The target is a transcription elongation factor GreA/GreB C-terminal domain-containing protein from Flavobacterium.

Target sequence: MNPIPTLTLNDYTILRDLIKNNTDARIAKEVNQLSSELNRAIIDKTDKPIAETIVQINSNVEVEDIKTGQKLKIKIVLPRESNVKEGKISVFAPLSVALIGFSKNDEVVWEMPAGVKNIKIVEVTN

Starting nanobody, numbered sequentially along the chain: EVQLVESGGGQVETGGSLRLSCQASGSILSLRLVAWFRQRPGKEREFVATIYIKENTLTYGSSVKGRFTISRDNAKSTVYLQMNSLKPEDTAVYYCYADDGSDISWGQGTQVTVSS

Here is the predicted structure of the unmutated complex.
Amino acid sequence: MNPIPTLTLNDYTILRDLIKNNTDARIAKEVNQLSSELNRAIIDKTDKPIAETIVQINSNVEVEDIKTGQKLKIKIVLPRESNVKEGKISVFAPLSVALIGFSKNDEVVWEMPAGVKNIKIVEVTN
Amino acid sequence: EVQLVESGGGQVETGGSLRLSCQASGSILSLRLVAWFRQRPGKEREFVATIYIKENTLTYGSSVKGRFTISRDNAKSTVYLQMNSLKPEDTAVYYCYADDGSDISWGQGTQVTVSS
């Protein structure tokens, strides 16, 4: 069910550098999950801007819980820029890993301790 | 982890040519891709060229397309960047980058200076 993520080479290298340089053992699981997604990702081989509907580093993303219709707005940021009160969610957060590289109107699975949540990407602003 | 060593940088006049080399510590045939990036003074690192090893696909940044050529010599475990028609704006530290699908490596960088 999970689509294949698409990233620019620049974003891909930034994420790989973050994974390689991470020294925080408390997020090792999240780092491994992001690494697995990058392993299967398509790297956009064009020199043109990637489509504005694709979730990238620094995207503002609105998602909708498919079951409840509940909406959530976040911004995907580098770890040092994380601020949950401002809706700025680290690239290592499970929600960010579920969204990065996917497009507006994609449906993705967000795994939580209580189970899985199906979410739809309803808006992406870059 | 593969180790990468760049060489071939230097100073050249506008319109000149240089060939950069990136030697890998192991076979490049096991890599997913090898790429060149550059960092111009005061600017962020930017993509220059990539070779995808299995597919043998070459890609180039728009500012270098038609002037730069990426290539490889598998026997020497080396990737090259042939830079022709050089301009002052090509002045930068050029970095080799390799990815084996699960881990990455950067070289130390080699300085290219293009004088007017």

Every structure and change in binding described here is computed, not measured.

The first variant of the binder is R32I+G101S. In CDR1, R32 lies against target I43 and hydrogen-bonds to the backbone of target A41; in CDR3, the G101 backbone bonds to target R16. Against the starting design, our current lead, the variant is predicted to be worse. I32 makes no lasting contact, and S101 only grazes target R16 and N39. Either loss could be responsible.

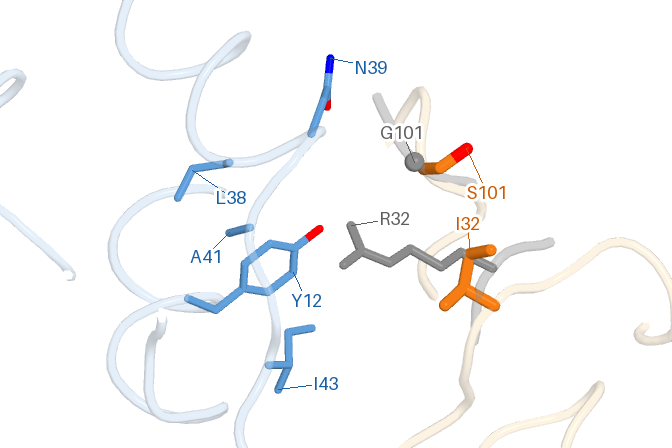
R32I+G101S near target Y12, L38, N39, A41 and I43, with old side chains gray, new ones orange and target residues blue. Only one of the repeated predictions is pictured each time, with dashes for its possible hydrogen bonds; the discussion ignores those that don't recur across predictions.

Y97T+I104R changes two CDR3 residues: Y97 rests on target T13, and I104 on target R16, D17 and K20. In the model, the pair seems to diminish affinity sharply. No reliable bound arrangement emerges. Losing the ring may cost packing, and arginine may be repelled by target R16 and K20, but the effects cannot be separated.

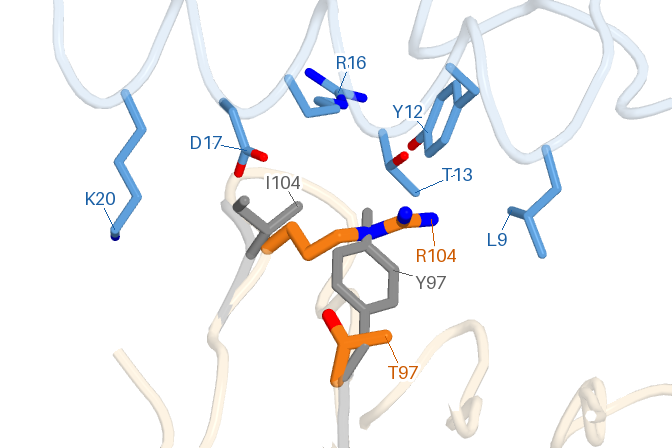
Y97T+I104R laid onto the earlier design's pose, with target L9, Y12, T13, R16, D17 and K20.

L33G removes a CDR1 side chain that only brushes target I43. Predicted binding after L33G is much weaker, and the binder cannot be placed with confidence. So small a contact hardly explains this; leucine may also support the shape of the binding surface.

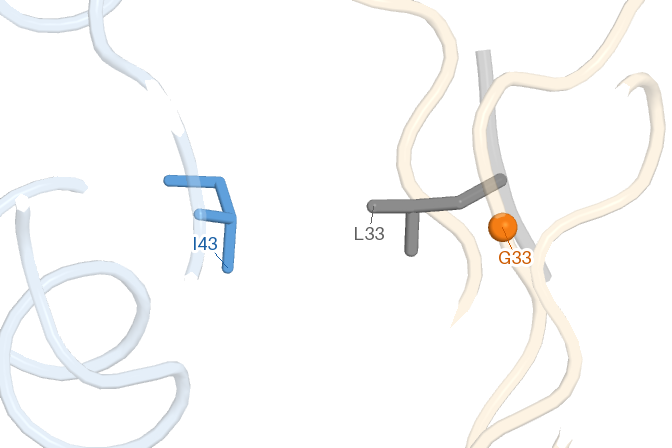
L33G beside target I43.

D103K reverses the charge of a CDR3 residue that forms a salt bridge with target K20. The computed interaction with the target is essentially unaffected, and the current lead stays. K103 finds no steady partner, which suggests that this bridge contributes little.

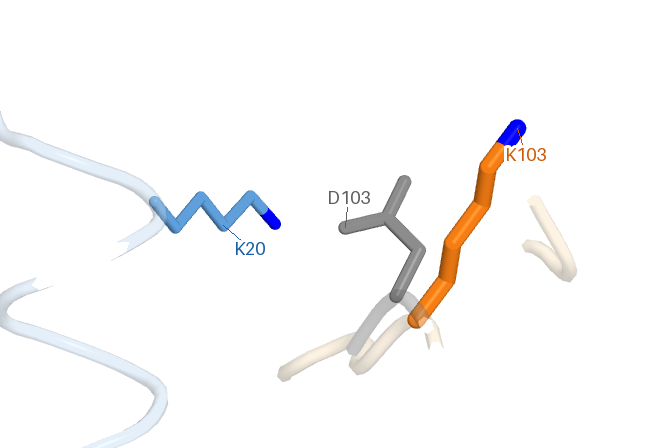
D103K beside target K20.

D99E lengthens a CDR3 side chain that both packs against target Y12 and hydrogen-bonds to it. Compared with the current lead, the prediction is far worse, with no dependable pose. The charge is unchanged, so aspartate's short reach probably matters.

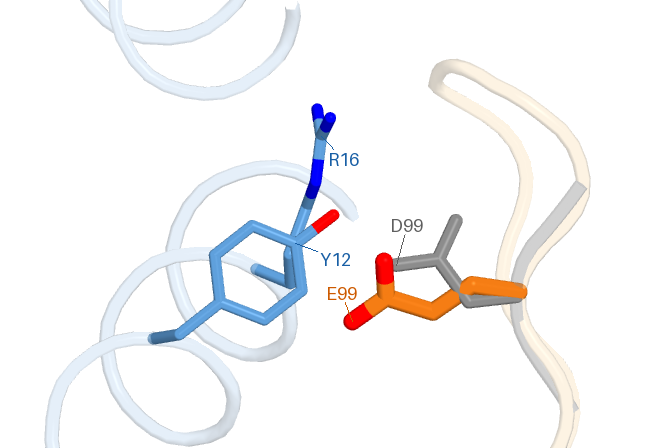
D99E laid onto the earlier design's pose, with target Y12 and R16.

Y52F takes the hydroxyl off a CDR2 ring that lies against target K45. The mutation seems to enhance predicted affinity, and the variant becomes the current lead. F52 touches target I43 as well as K45, and binder E55 now meets K45 too. A less polar ring plausibly suits the hydrocarbon of isoleucine and the lysine stem.

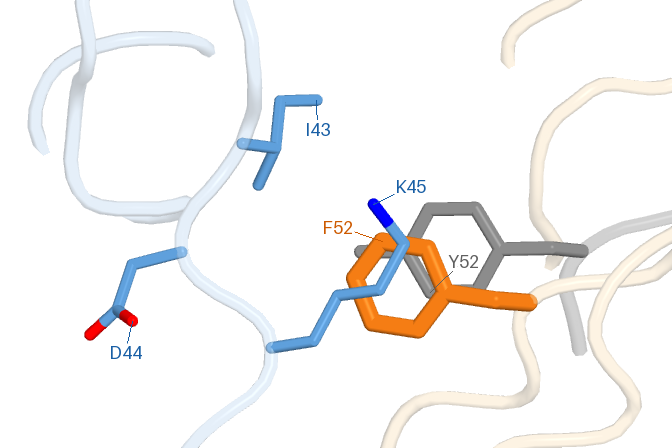
Y52F with target I43, D44 and K45.

Next comes R32K+E55Y. In the current lead, R32 bonds to the backbone of target L38 and A41 and rests on I43, while E55 in CDR2 forms a salt bridge with target K45. Modelled binding after R32K+E55Y is weaker. K32 merely skims target Y12, L38 and I43, and Y55 has no stable contact. Lysine may not reproduce arginine's hydrogen bonds, and tyrosine cannot supply the negative charge.

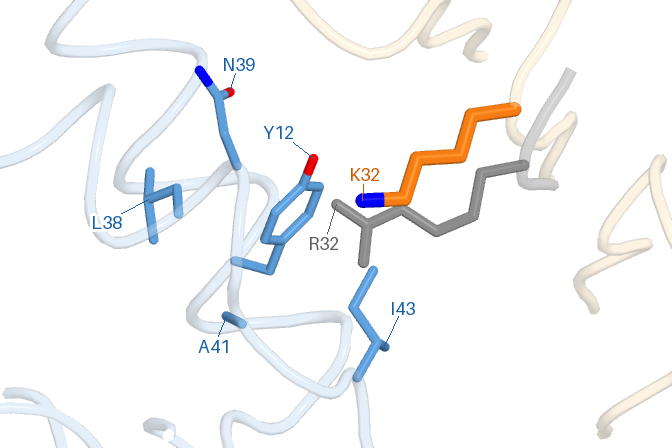
R32K with target Y12, L38, N39, A41 and I43.

E55D+I104S shortens both the acid paired with target K45 and the side chain lying across target R16, D17 and K20. The predicted interaction benefits, and this variant, which retains Y52F, becomes the current lead. D55 keeps the salt bridge, while S104 gives up the packing but keeps a backbone hydrogen bond to K20. A small polar residue may suit that charged stretch of helix, though either mutation could account for the gain.

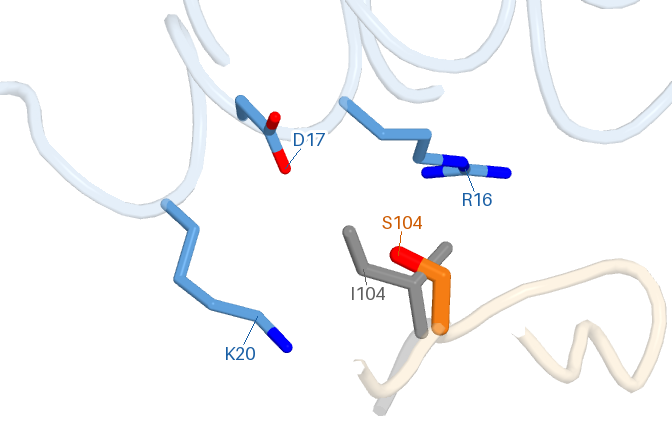
I104S with target R16, D17 and K20.

R32M+Y97D replaces the arginine, now touching target Y12, A41 and I43, and the ring on target T13. Relative to the current lead, it is predicted to be far worse. The binder shifts, and its L33 and F37 leave target L9. M32 rests on target Y12, and D97 pairs with target K20 but sits near the like-charged D17. The new contacts apparently fail to repay the lost ones.

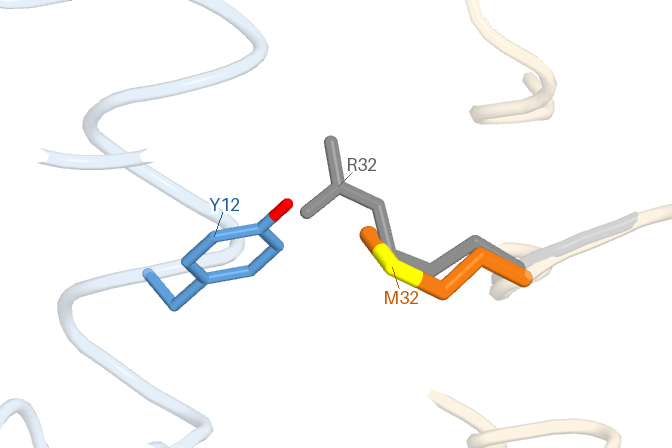
R32M with target Y12, the old binder laid onto the new pose.

T50W+D99Y puts large rings in place of T50, a CDR2 residue touching target L9, and D99, the partner of target Y12. The combination seems to diminish modelled affinity greatly. No trustworthy pose is found. Crowding at either site is plausible, and would agree with the result for D99E.

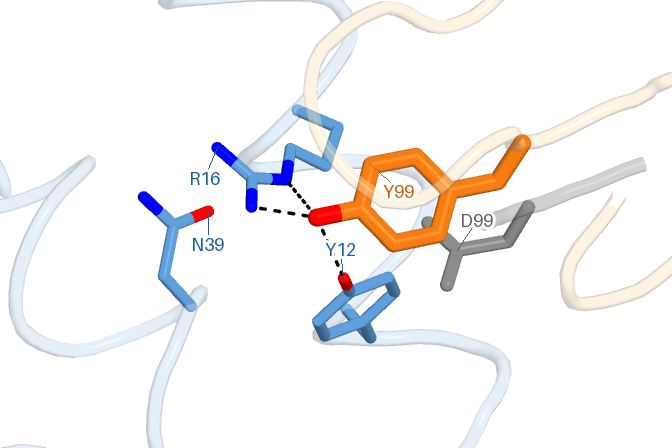
D99Y with target Y12, R16 and N39.

Y97R+S102R replaces the ring on target T13 and a CDR3 serine whose backbone bonds to target R16. Binding after these mutations is predicted to be weaker. R102 keeps the backbone bond, and R97 still touches T13 while forming a salt bridge with target D17. However, binder R45 loses its own bridge to D17, so the new pair may only displace an existing one.

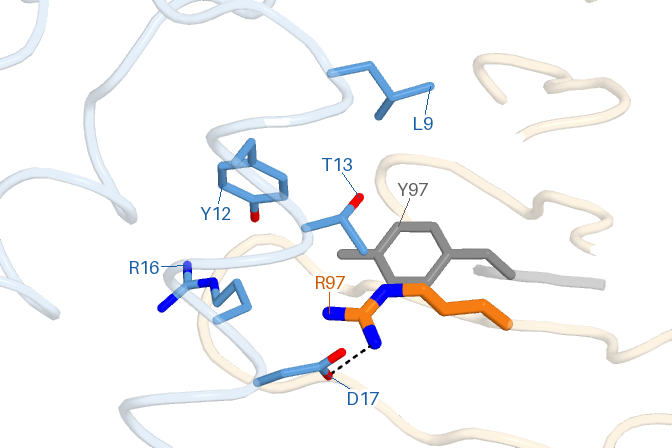
Y97R with target L9, Y12, T13, R16 and D17.

L33M alters a residue that, in the current lead, packs against target L9. The computed interaction suffers badly. M33 still touches L9, so the contacts do not explain the drop. As with L33G, leucine's branched shape may be what is missed.

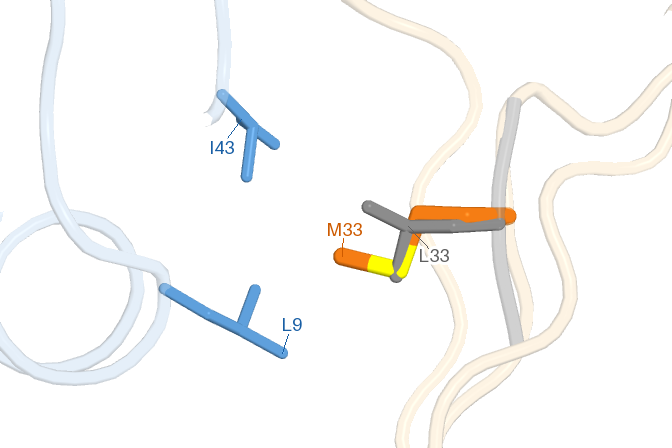
L33M with target L9 and I43.

L33Q+D103L changes that same leucine beside target L9, along with the aspartate paired with target K20. Set against the current lead, the prediction is much worse, and the complex has no well-defined arrangement. Because position 103 tolerated lysine and position 33 tolerated neither earlier change, L33Q is the likelier cause, though it is not tested alone.

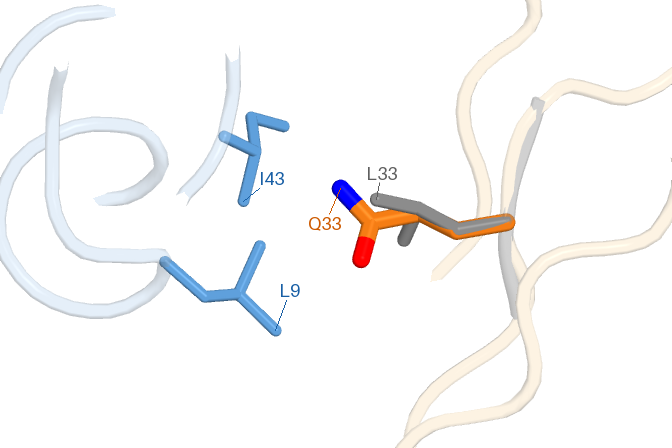
L33Q laid onto the earlier design's pose, with target L9 and I43.

F52H+S102Y changes the ring spanning target I43 and K45 and the serine bonded to target R16. The pair seems to reduce predicted affinity considerably. H52 touches only K45. Y102 keeps the backbone bond and reaches target N39, while binder D103 loses target K20. A smaller, more polar ring may serve I43 poorly, but the tyrosine could also contribute.

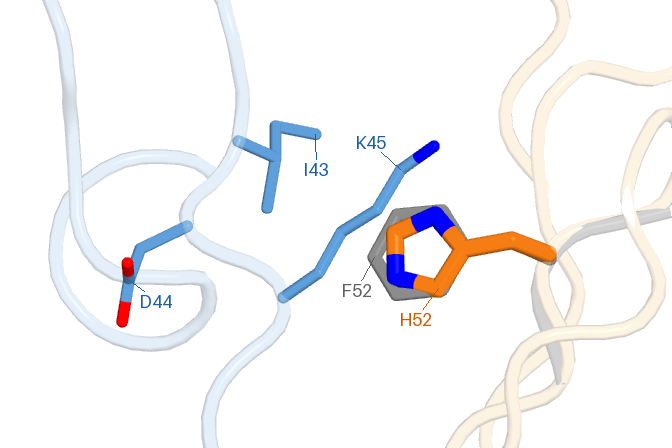
F52H with target I43, D44 and K45.

F52T puts a small polar residue in place of the ring on target I43 and K45. Binding after F52T is expected to be far weaker. T52 scarcely reaches K45, and although binder T50 now touches that lysine, binder D55 loses its salt bridge to it. The ring may both cover I43 and hold K45 in position.

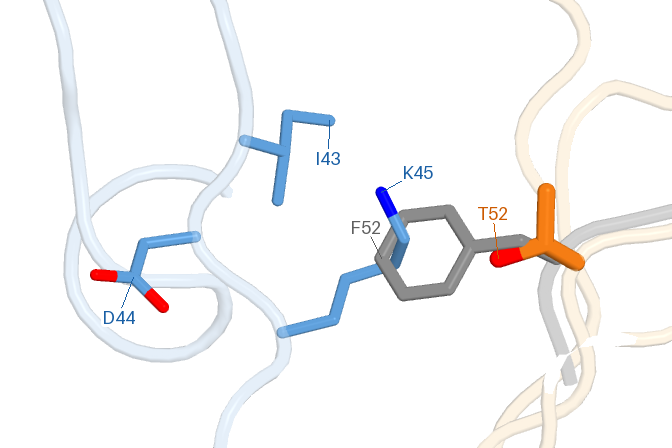
F52T with target I43, D44 and K45.

Y97R by itself replaces the tyrosine lying on target T13. The modelled interaction suffers. Again R97 touches T13 and pairs with target D17, while binder R45 loses that partner. The loss therefore does not require S102R, and the two arginines probably compete for one acid.

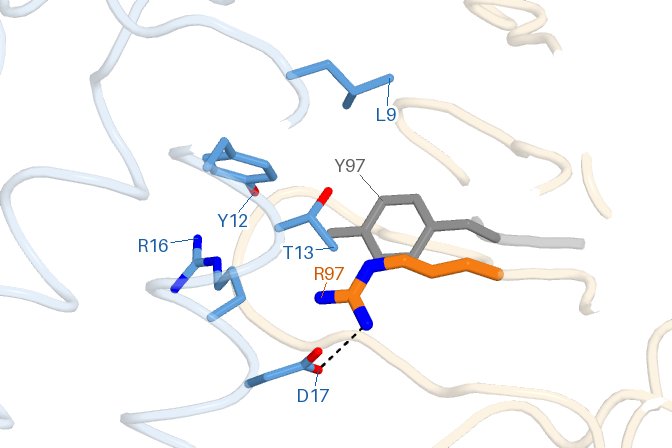
Y97R alone, with target L9, Y12, T13, R16 and D17.

F52L+G101S changes the ring on target I43 and K45 and the glycine whose backbone bonds to target R16. Against the current lead, it is predicted to be far worse. L52 reaches K45 but not I43. S101 keeps its backbone bond, but neighboring binder S102 loses its bond to R16. Hydrophobicity alone may be insufficient at position 52, or serine may distort CDR3.

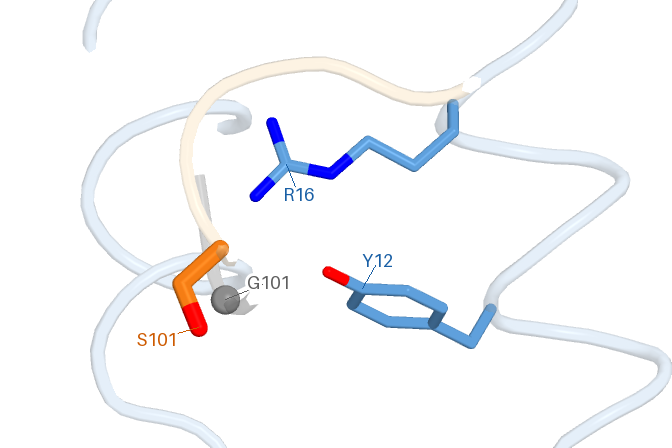
G101S with target Y12 and R16.

The best design overall carries Y52F+E55D+I104S and is predicted to bind far better than the starting nanobody, with a confidently modelled interface.

Final sequence: EVQLVESGGGQVETGGSLRLSCQASGSILSLRLVAWFRQRPGKEREFVATIFIKDNTLTYGSSVKGRFTISRDNAKSTVYLQMNSLKPEDTAVYYCYADDGSDSSWGQGTQVTVSS

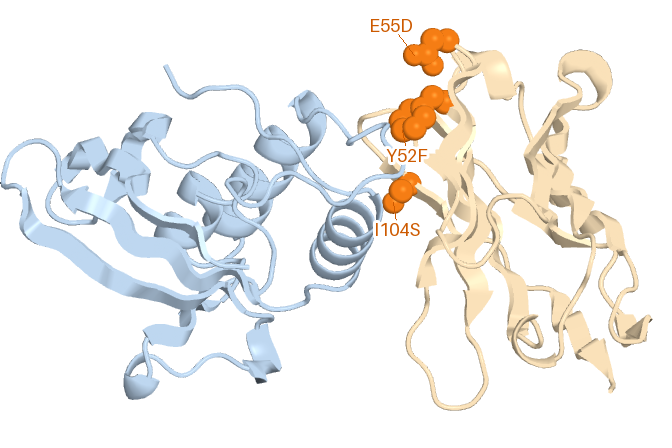
The final complex, with the target pale blue, the binder pale orange and side chains that differ from the start as orange spheres.

On the target's helical face, the predictions favor close, uncrowded packing. Binder L33, F37, F47 and T50 gather around target L9, and leucine is preferred at 33 even over methionine. Target Y12 favors the short aspartate at binder 99, while target T13 favors tyrosine at 97. Target D17 is already served by binder R45 and W106, so a competing arginine is best avoided. Target R16 and K20 are met by the CDR3 backbone, where the best design has glycine at 101 and serines at 102 and 104. The charge at binder 103 appears dispensable.

Along the target's loop, the predictions favor phenylalanine at binder 52 to span target I43 and K45, with an acid at 55 to pair with the lysine. Arginine at binder 32 links target Y12, I43 and the A41 backbone, although its replacements were only tried alongside other mutations. The changes to avoid are smaller or more polar residues at 52, longer ones at 99, and new salt bridges that come at the expense of existing contacts.